The target is a bacterial Tox-HNH-HHH domain-containing protein, possibly a single domain of it.

Target sequence: MGNRFYDKEYKGRDIEFKSDNFSNGPRSKESLDRMNRQIDKDALGKEAGTANPHWHFEHDPTKADEMKPILDKLKENNIPWTWGKDAPSF

Starting nanobody, numbered sequentially along the chain: QVQLQESGGGLVQAGGSLRLSCAASGSIGINDIMGWYRQAPGKEREFVAAITYTGLTEYADSVKGRFTISRDNAKNTVYLQMNSLKPEDTAVYYCAVRVPSEGGRKYWGQGTQVTVSS

A model of the two together, with the target as the first chain:
């Protein structure tokens, strides 16, 4: 995974794509820490008025127990998320 | 409940520096974002800078390169180092804590006046 897909002109969203496959065991601590830091950065951008973040996962993150704190943090920061093989539709 | 007390405001000549402090009483969680806002007379309150528990920062364009936010997590205190001050920086500066677990509620301090004379 090295491709990043943006649709900033469409509905003014900054889309973060995550390709993690949650069926192959738990995410590493390093991966979860990186996600936490990215959520913090997205929350700061929202507060400053410089970002309108949305997280899109290729795979269903609710299938991974270790992702629950990540999804909770997204919700608490009012950062929407979706999942699916295709880019999100808004 | 979070209570915030700002200090360090005052009168300074243009080009000068000030350091603001904001001490929080009560619990500050690791997801809470501390920051500074300012309000000049007749204007809406505007974002100045914010910092996360881990030290990530964001600044308003008007202060980038001149202001530096930092925090001491052990003391629940956030600082704003303001350098190269301009008369347009004159405002009441407010400390704030945004608490995501409370729906993004912001707690505000009472404010500290910063006046930059030419």

All structures and binding outcomes here are predictions from computed models of the interface, not measurements.

## Variant 1: P100T

What happens when the binder's P100, in CDR3, becomes threonine?

Prediction: The variant scores about level with the starting design, which is kept. Proline rests against the target's E76 and N77, whereas threonine keeps only E76. Elsewhere, binder I33 gains contact with target A43, which may offset the loss.

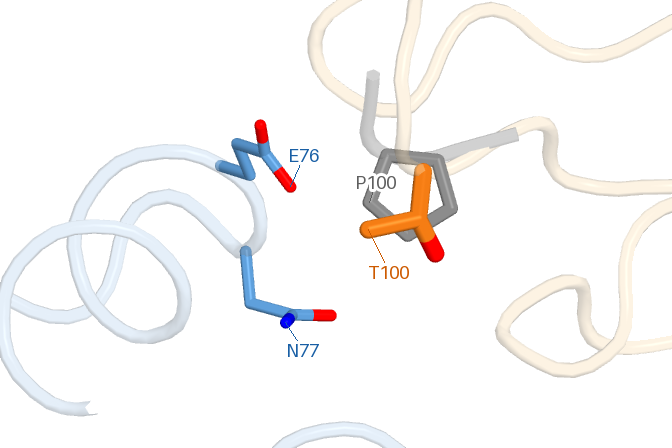
P100T beside target E76 and N77, with the old side chain gray, the new one orange and the target's residues blue. Throughout, dashed lines are the polar contacts of just the one model drawn; the discussion ignores those that don't recur across predictions.

## Variant 2: A50S

How does the binder respond to A50S in CDR2?

Prediction: It scores below the starting design. Alanine only grazes the target's L44, and with serine the binder cannot be placed reliably. A hydroxyl may be poorly suited to the space beside a nonpolar leucine.

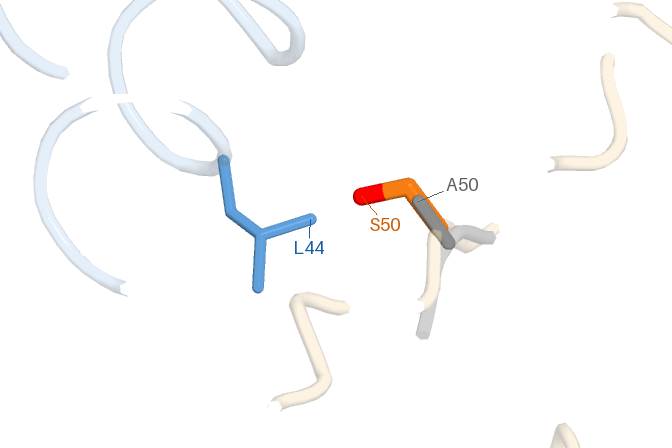
A50S, shown with target L44.

## Variant 3: R98L

What does replacing the binder's R98 with leucine do in CDR3?

Prediction: The score is essentially unchanged, and arginine stays. R98 forms a salt bridge with target E47 and a hydrogen bond to target N77, neither of which a leucine side chain can make. The variant's position on the target is uncertain, so the contacts do not explain the tie.

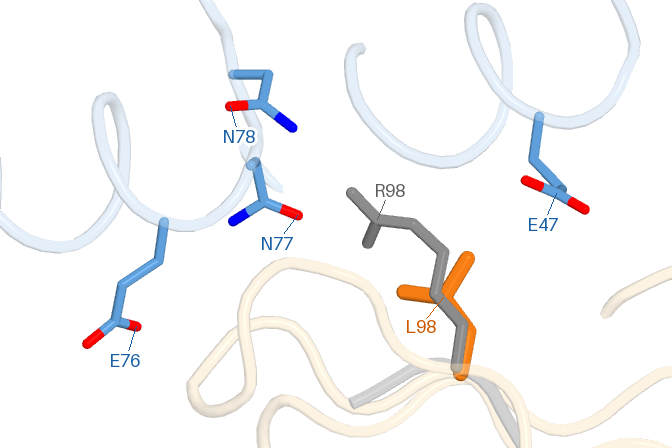
R98L near target E47, E76, N77 and N78.

## Variant 4: P100L

How does leucine compare with proline at binder position 100?

Prediction: The two score about the same, so proline remains. Leucine keeps the contacts with target E76 and N77 and also reaches K73. Binder I33 picks up target A43, but binder R98 loses its hydrogen bond to N77. These gains and losses may cancel.

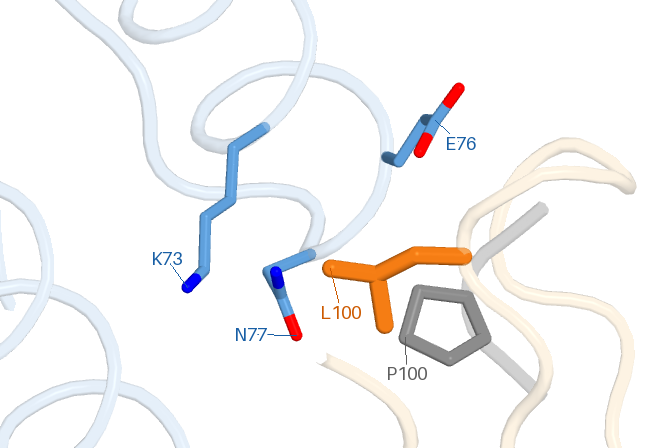
P100L with target K73, E76 and N77.

## Variant 5: E58N and P100I

What comes of combining E58N in the binder's CDR2 with P100I in CDR3?

Prediction: The pair is inferior to the starting design by the score. Originally, E58 lies against target L44 and A48, and P100 against E76 and N77. The variant yields no trustworthy arrangement. Asparagine is shorter than glutamate and uncharged, but this comparison cannot separate its effect from that of isoleucine.

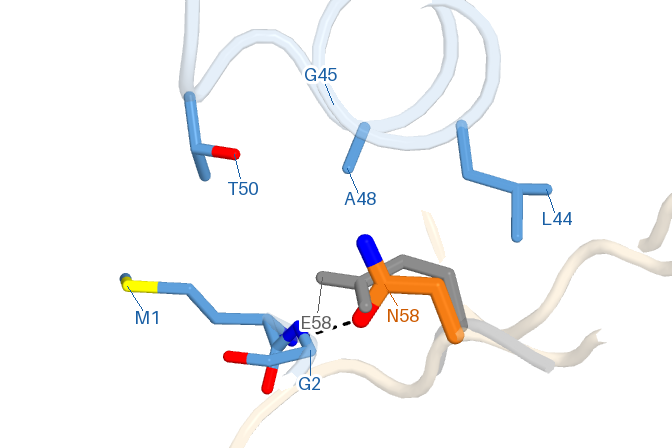
E58N among target residues including L44, G45, A48 and T50.

## Variant 6: G103N

What is the effect of G103N in the binder's CDR3?

Prediction: The variant scores on a par with the starting design and is set aside. Both glycine and asparagine merely brush target N78, so the added amide appears to find no useful partner.

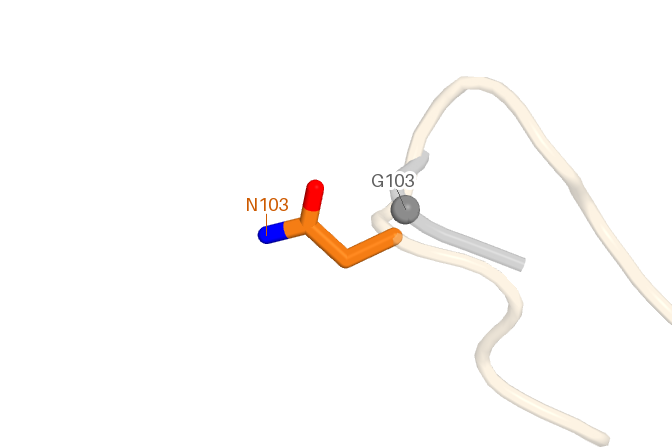
G103N, with no target residue close enough to be drawn.

## Variant 7: P100D

How does the binder fare with aspartate in place of P100?

Prediction: It scores below the starting design. Proline's contacts with target E76 and N77 give way to an uncertain placement. Since uncharged threonine and leucine are tolerated here, repulsion between aspartate and the negatively charged E76 is a plausible cause.

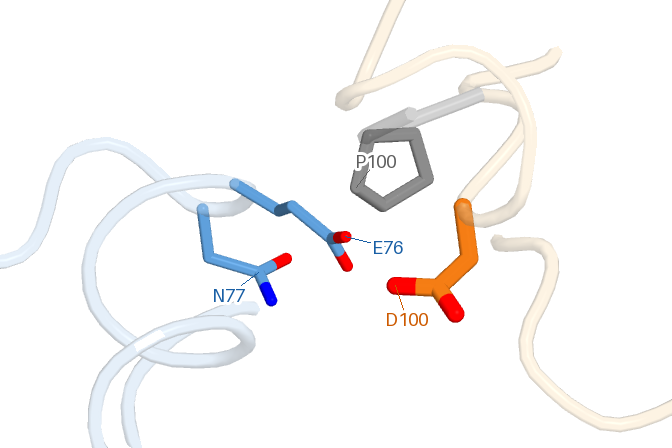
P100D next to target E76 and N77.

## Variant 8: S101A

What follows from S101A in the binder's CDR3?

Prediction: The score hardly moves, and the starting design remains the best design so far. Serine has a marginal contact with target E76, alanine has no lasting one, and binder R98 loses its hydrogen bond to target N77. Neither interaction seems to contribute much.

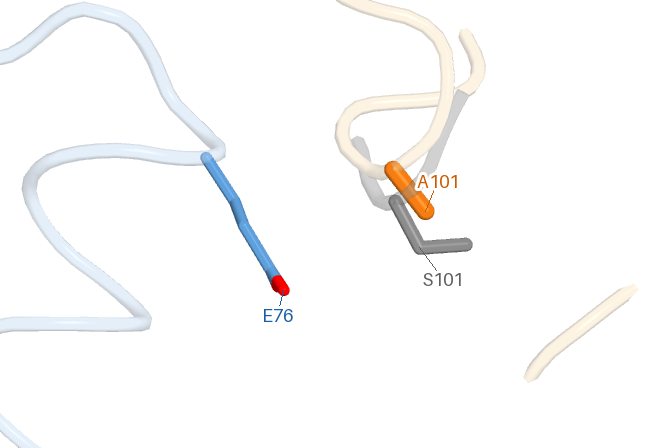
S101A, shown with target E76.

## Variant 9: Y53G and P100I

What happens when the binder takes Y53G in CDR2 together with P100I in CDR3?

Prediction: This variant scores above the starting design, and both substitutions are carried forward. Neither tyrosine nor glycine at 53 holds a consistent contact with the target, and isoleucine meets target E76 and N77 just as proline does. Binder I33 gains target A43, while binder R98 loses its hydrogen bond to N77.

The same exchange accompanies P100L without benefit, so the contacts do not account for the gain. Glycine might let CDR2 settle more comfortably, but neither substitution can be credited from this pair alone.

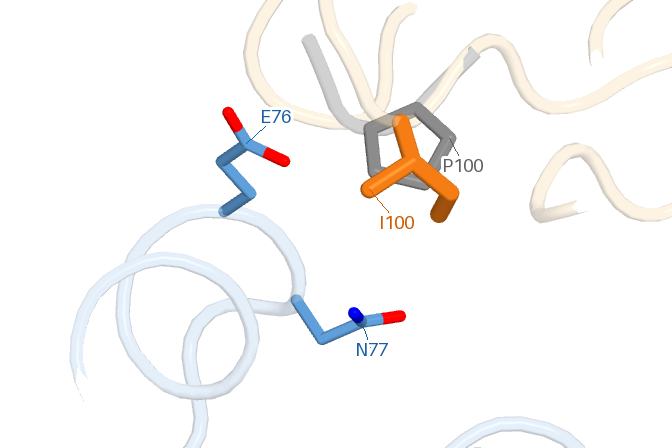
P100I against target E76 and N77.

## Variant 10: I33L

How does leucine compare with the binder's I33 in CDR1?

Prediction: It scores level with the best design so far, which keeps isoleucine. I33 touches target A43 and L44, while leucine touches A43 and E47. Moving the side chain's branch seems to trade one contact for another of similar value.

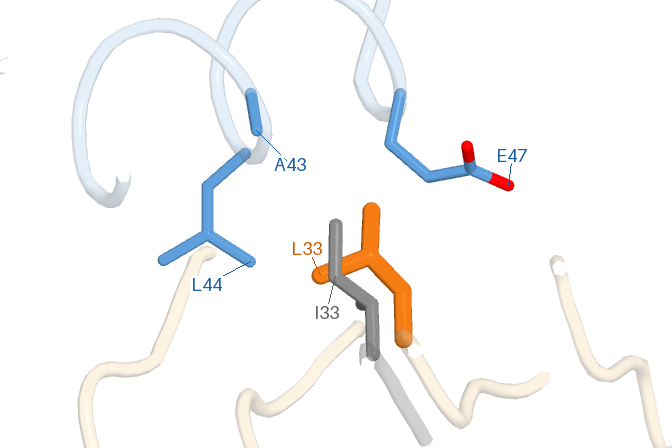
I33L with target A43, L44 and E47.

## Variant 11: A50M and G103A

What is the result of pairing A50M in the binder's CDR2 with G103A in CDR3?

Prediction: The variant scores far below the best design so far. Beforehand, A50 lightly touches target L44 and E47, and the backbone of G103 hydrogen-bonds to target N78. Afterward, no dependable complex emerges. Methionine may crowd a space that suits alanine, or losing glycine may disturb the loop; the two effects are not separated.

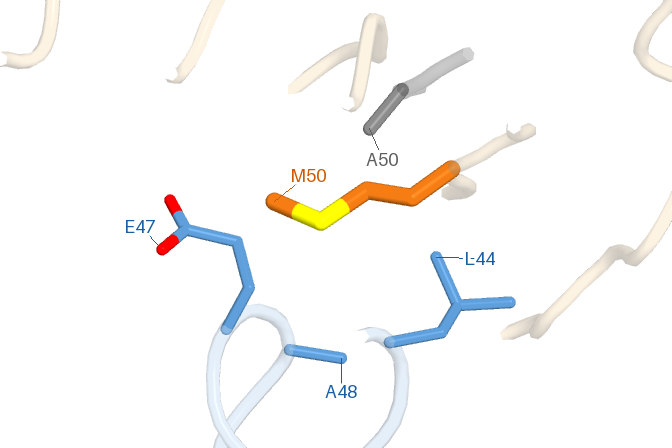
A50M near target L44, E47 and A48.

## Variant 12: I51Y

What does tyrosine do in place of the binder's I51 in CDR2?

Prediction: By the score, it is inferior to the best design so far. Isoleucine only skims target L44, and the tyrosine variant has no well-defined placement. This position commonly faces a nanobody's core, so the large ring may distort the support for CDR2.

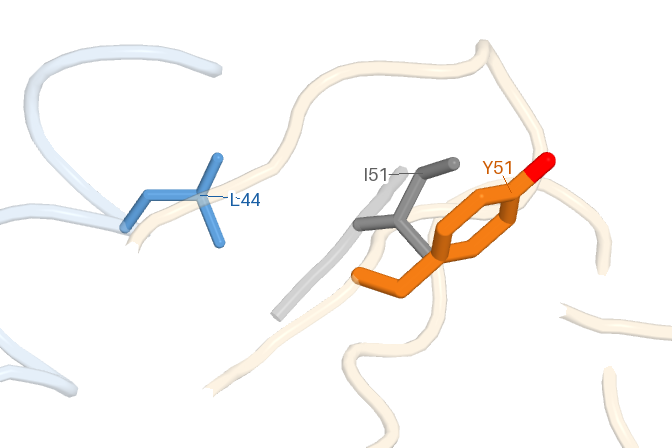
I51Y, shown with target L44.

## Variant 13: I33L and I100P

How does the binder fare with I33L plus a return to proline at 100?

Prediction: It roughly ties with the best design so far, and both isoleucines stay. Position 33 shifts from target A43 and L44 to L44 and E47, while position 100 keeps E76 and N77. Because I33L alone is also neutral, proline and isoleucine look interchangeable at 100. That points indirectly to Y53G as the main source of the gain in variant 9.

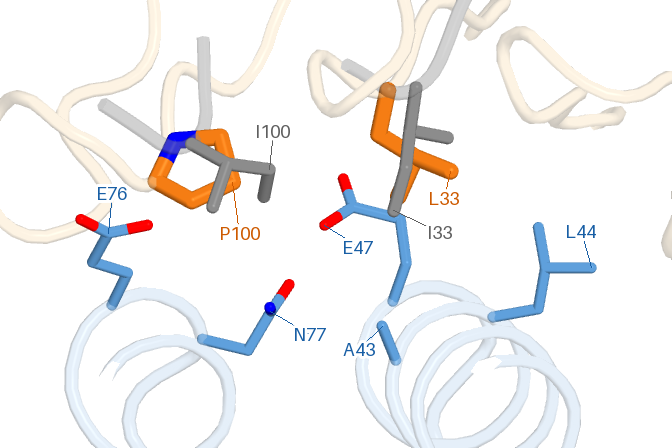
I33L and I100P with target A43, L44, E47, E76 and N77.

## Variant 14: E58N

What does the binder's E58N substitution do on its own?

Prediction: It scores far below the best design so far. Glutamate lies along target L44, and with asparagine the binder's location becomes uncertain. The shorter, neutral side chain may give up both that contact and an attraction to nearby target K41. E58N is therefore also the likely cause of the drop in variant 5.

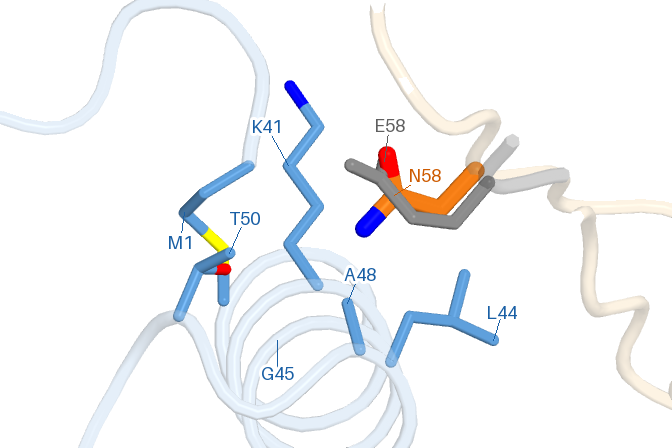
E58N among target residues including K41, L44 and A48.

## Variant 15: T54I

What happens when the binder's T54, in CDR2, becomes isoleucine?

Prediction: The variant is inferior by the score, so threonine is kept. T54 makes a glancing contact with target D40, and the isoleucine variant cannot be positioned with confidence. Isoleucine replaces the hydroxyl with extra bulk close to the backbone, which may fit poorly here, though the contacts do not settle the cause.

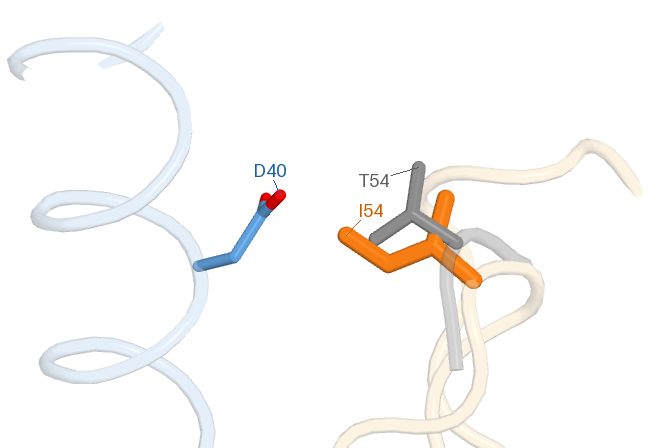
T54I beside target D40.

## Variant 16: L56V

How does valine compare with the binder's L56 in CDR2?

Prediction: Valine scores above leucine, and this variant becomes the best design so far. Leucine contacts only target D40, whereas valine nestles against D40, K41 and L44. Binder T54 also gains a hydrogen bond to D40. The shorter side chain probably lets CDR2 sit closer to this helix, meeting L44 and the nonpolar stems of the charged residues.

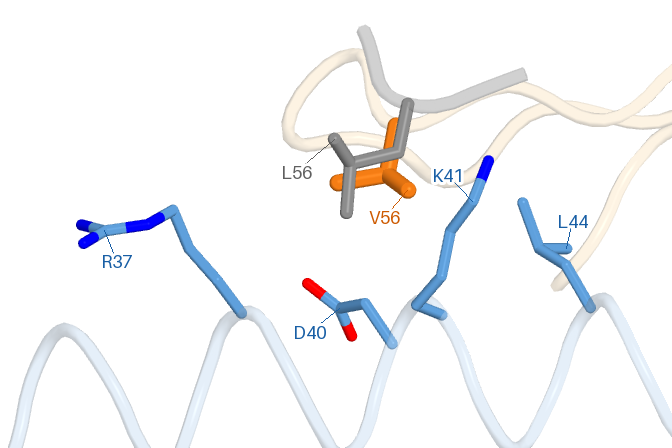
L56V with target R37, D40, K41 and L44.

## Variant 17: I33Y and T57Q

What comes of I33Y in the binder's CDR1 together with T57Q in CDR2?

Prediction: The pair scores far below the best design so far. I33 sits against target A43, L44 and E47, and the backbone of T57 hydrogen-bonds to target K41; the variant has no reliable placement. Tyrosine may be too large for a site that accepts isoleucine or leucine. Glutamine retains the backbone groups but could shift them, so either substitution may be responsible.

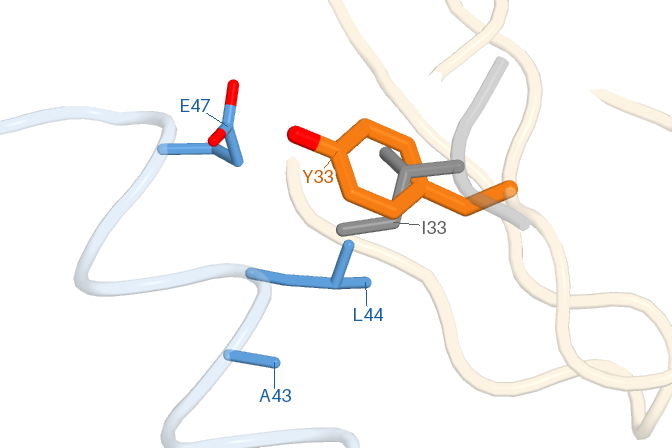
I33Y near target A43, L44 and E47.

## Variant 18: E102K

What is the effect of reversing a charge in the binder's CDR3 with E102K?

Prediction: The score stays about the same, and glutamate is retained. Neither side chain makes a persistent contact with the target. The position probably faces solvent, where its charge matters little.

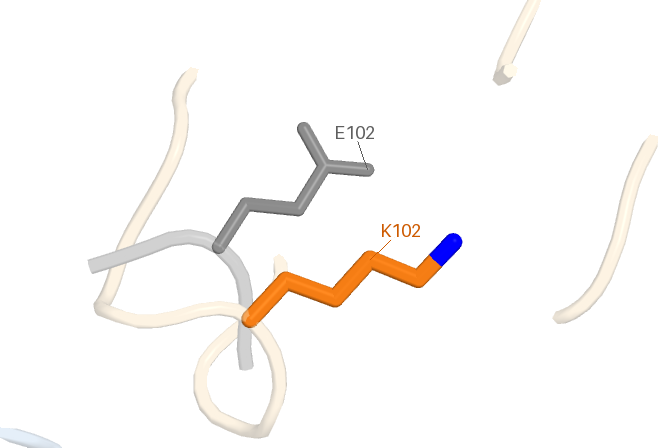
E102K, with no target residue near enough to appear.

## Variant 19: T54L

How does the binder respond to leucine in place of T54?

Prediction: The variant is superior by the score, and T54L is carried forward. Threonine's hydrogen bond to target D40 is lost, but leucine rests against target N36 and its backbone hydrogen-bonds to target R37. Binder T52 now hydrogen-bonds to D40, and binder N31 gains close contact with target K73.

Leucine branches farther from the backbone than isoleucine, which may explain why it fits where T54I does not. However, T54I was tried before L56V, so the surroundings also differ.

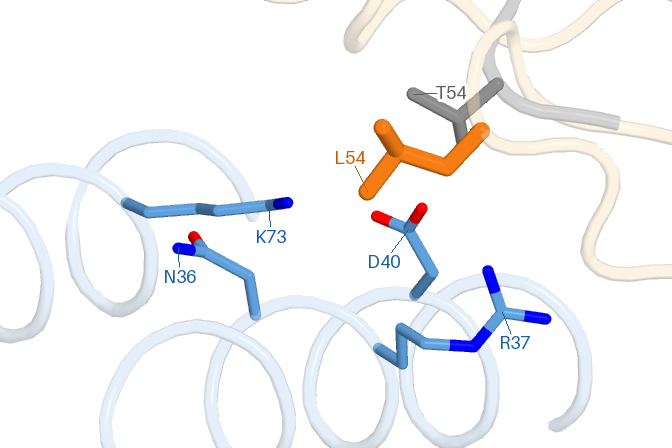
T54L with target N36, R37, D40 and K73.

## The resulting design

The best design overall is variant 19, which carries Y53G, T54L, L56V and P100I. It scores far above the starting design, and its predicted interface is moderately confident.

Final sequence: QVQLQESGGGLVQAGGSLRLSCAASGSIGINDIMGWYRQAPGKEREFVAAITGLGVTEYADSVKGRFTISRDNAKNTVYLQMNSLKPEDTAVYYCAVRVISEGGRKYWGQGTQVTVSS

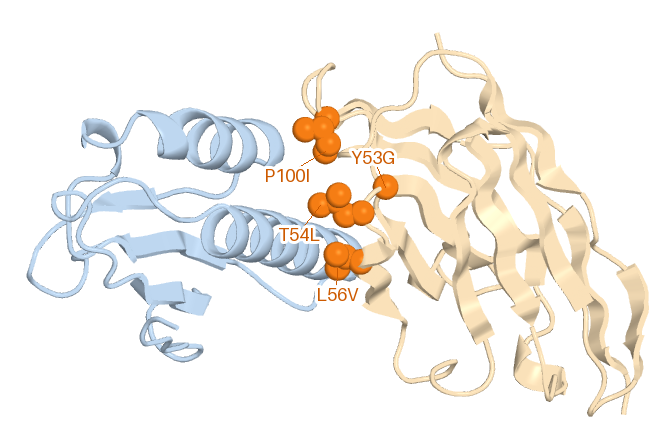
The whole final complex, with the target pale blue, the binder pale orange and the side chains that differ from the start as orange spheres.

## What this target wants

The predictions favor a close fit between the binder's CDR2 and the target's helical face from N36 to A48. That means leucine at binder position 54 beside target N36, and compact valine at 56 against R37, D40, K41 and L44. Binder T52 supplies a hydroxyl for D40, and the T57 backbone bonds to K41. Glutamate is favored at 58, where it covers L44 and forms a salt bridge with K41 in the final model. Glycine at 53 probably helps indirectly.

Binder position 33 suits isoleucine or leucine near target L44, and framework F47 covers target E47 and A48. Target E47 also receives hydrogen bonding from binder Y37 and salt bridges from R98 and K106, although R98L ties in an uncertain model. On the other helical patch, binder N31 hydrogen-bonds to target K73, and position 100 accepts several uncharged side chains beside E76 and N77. The single substitutions tried at 101 to 103 make little difference.

The predictions disfavor serine at binder position 50, tyrosine at 51, isoleucine at 54, aspartate at 100 and especially asparagine at 58. A50M with G103A and I33Y with T57Q are strongly disfavored as pairs, with their individual effects unresolved.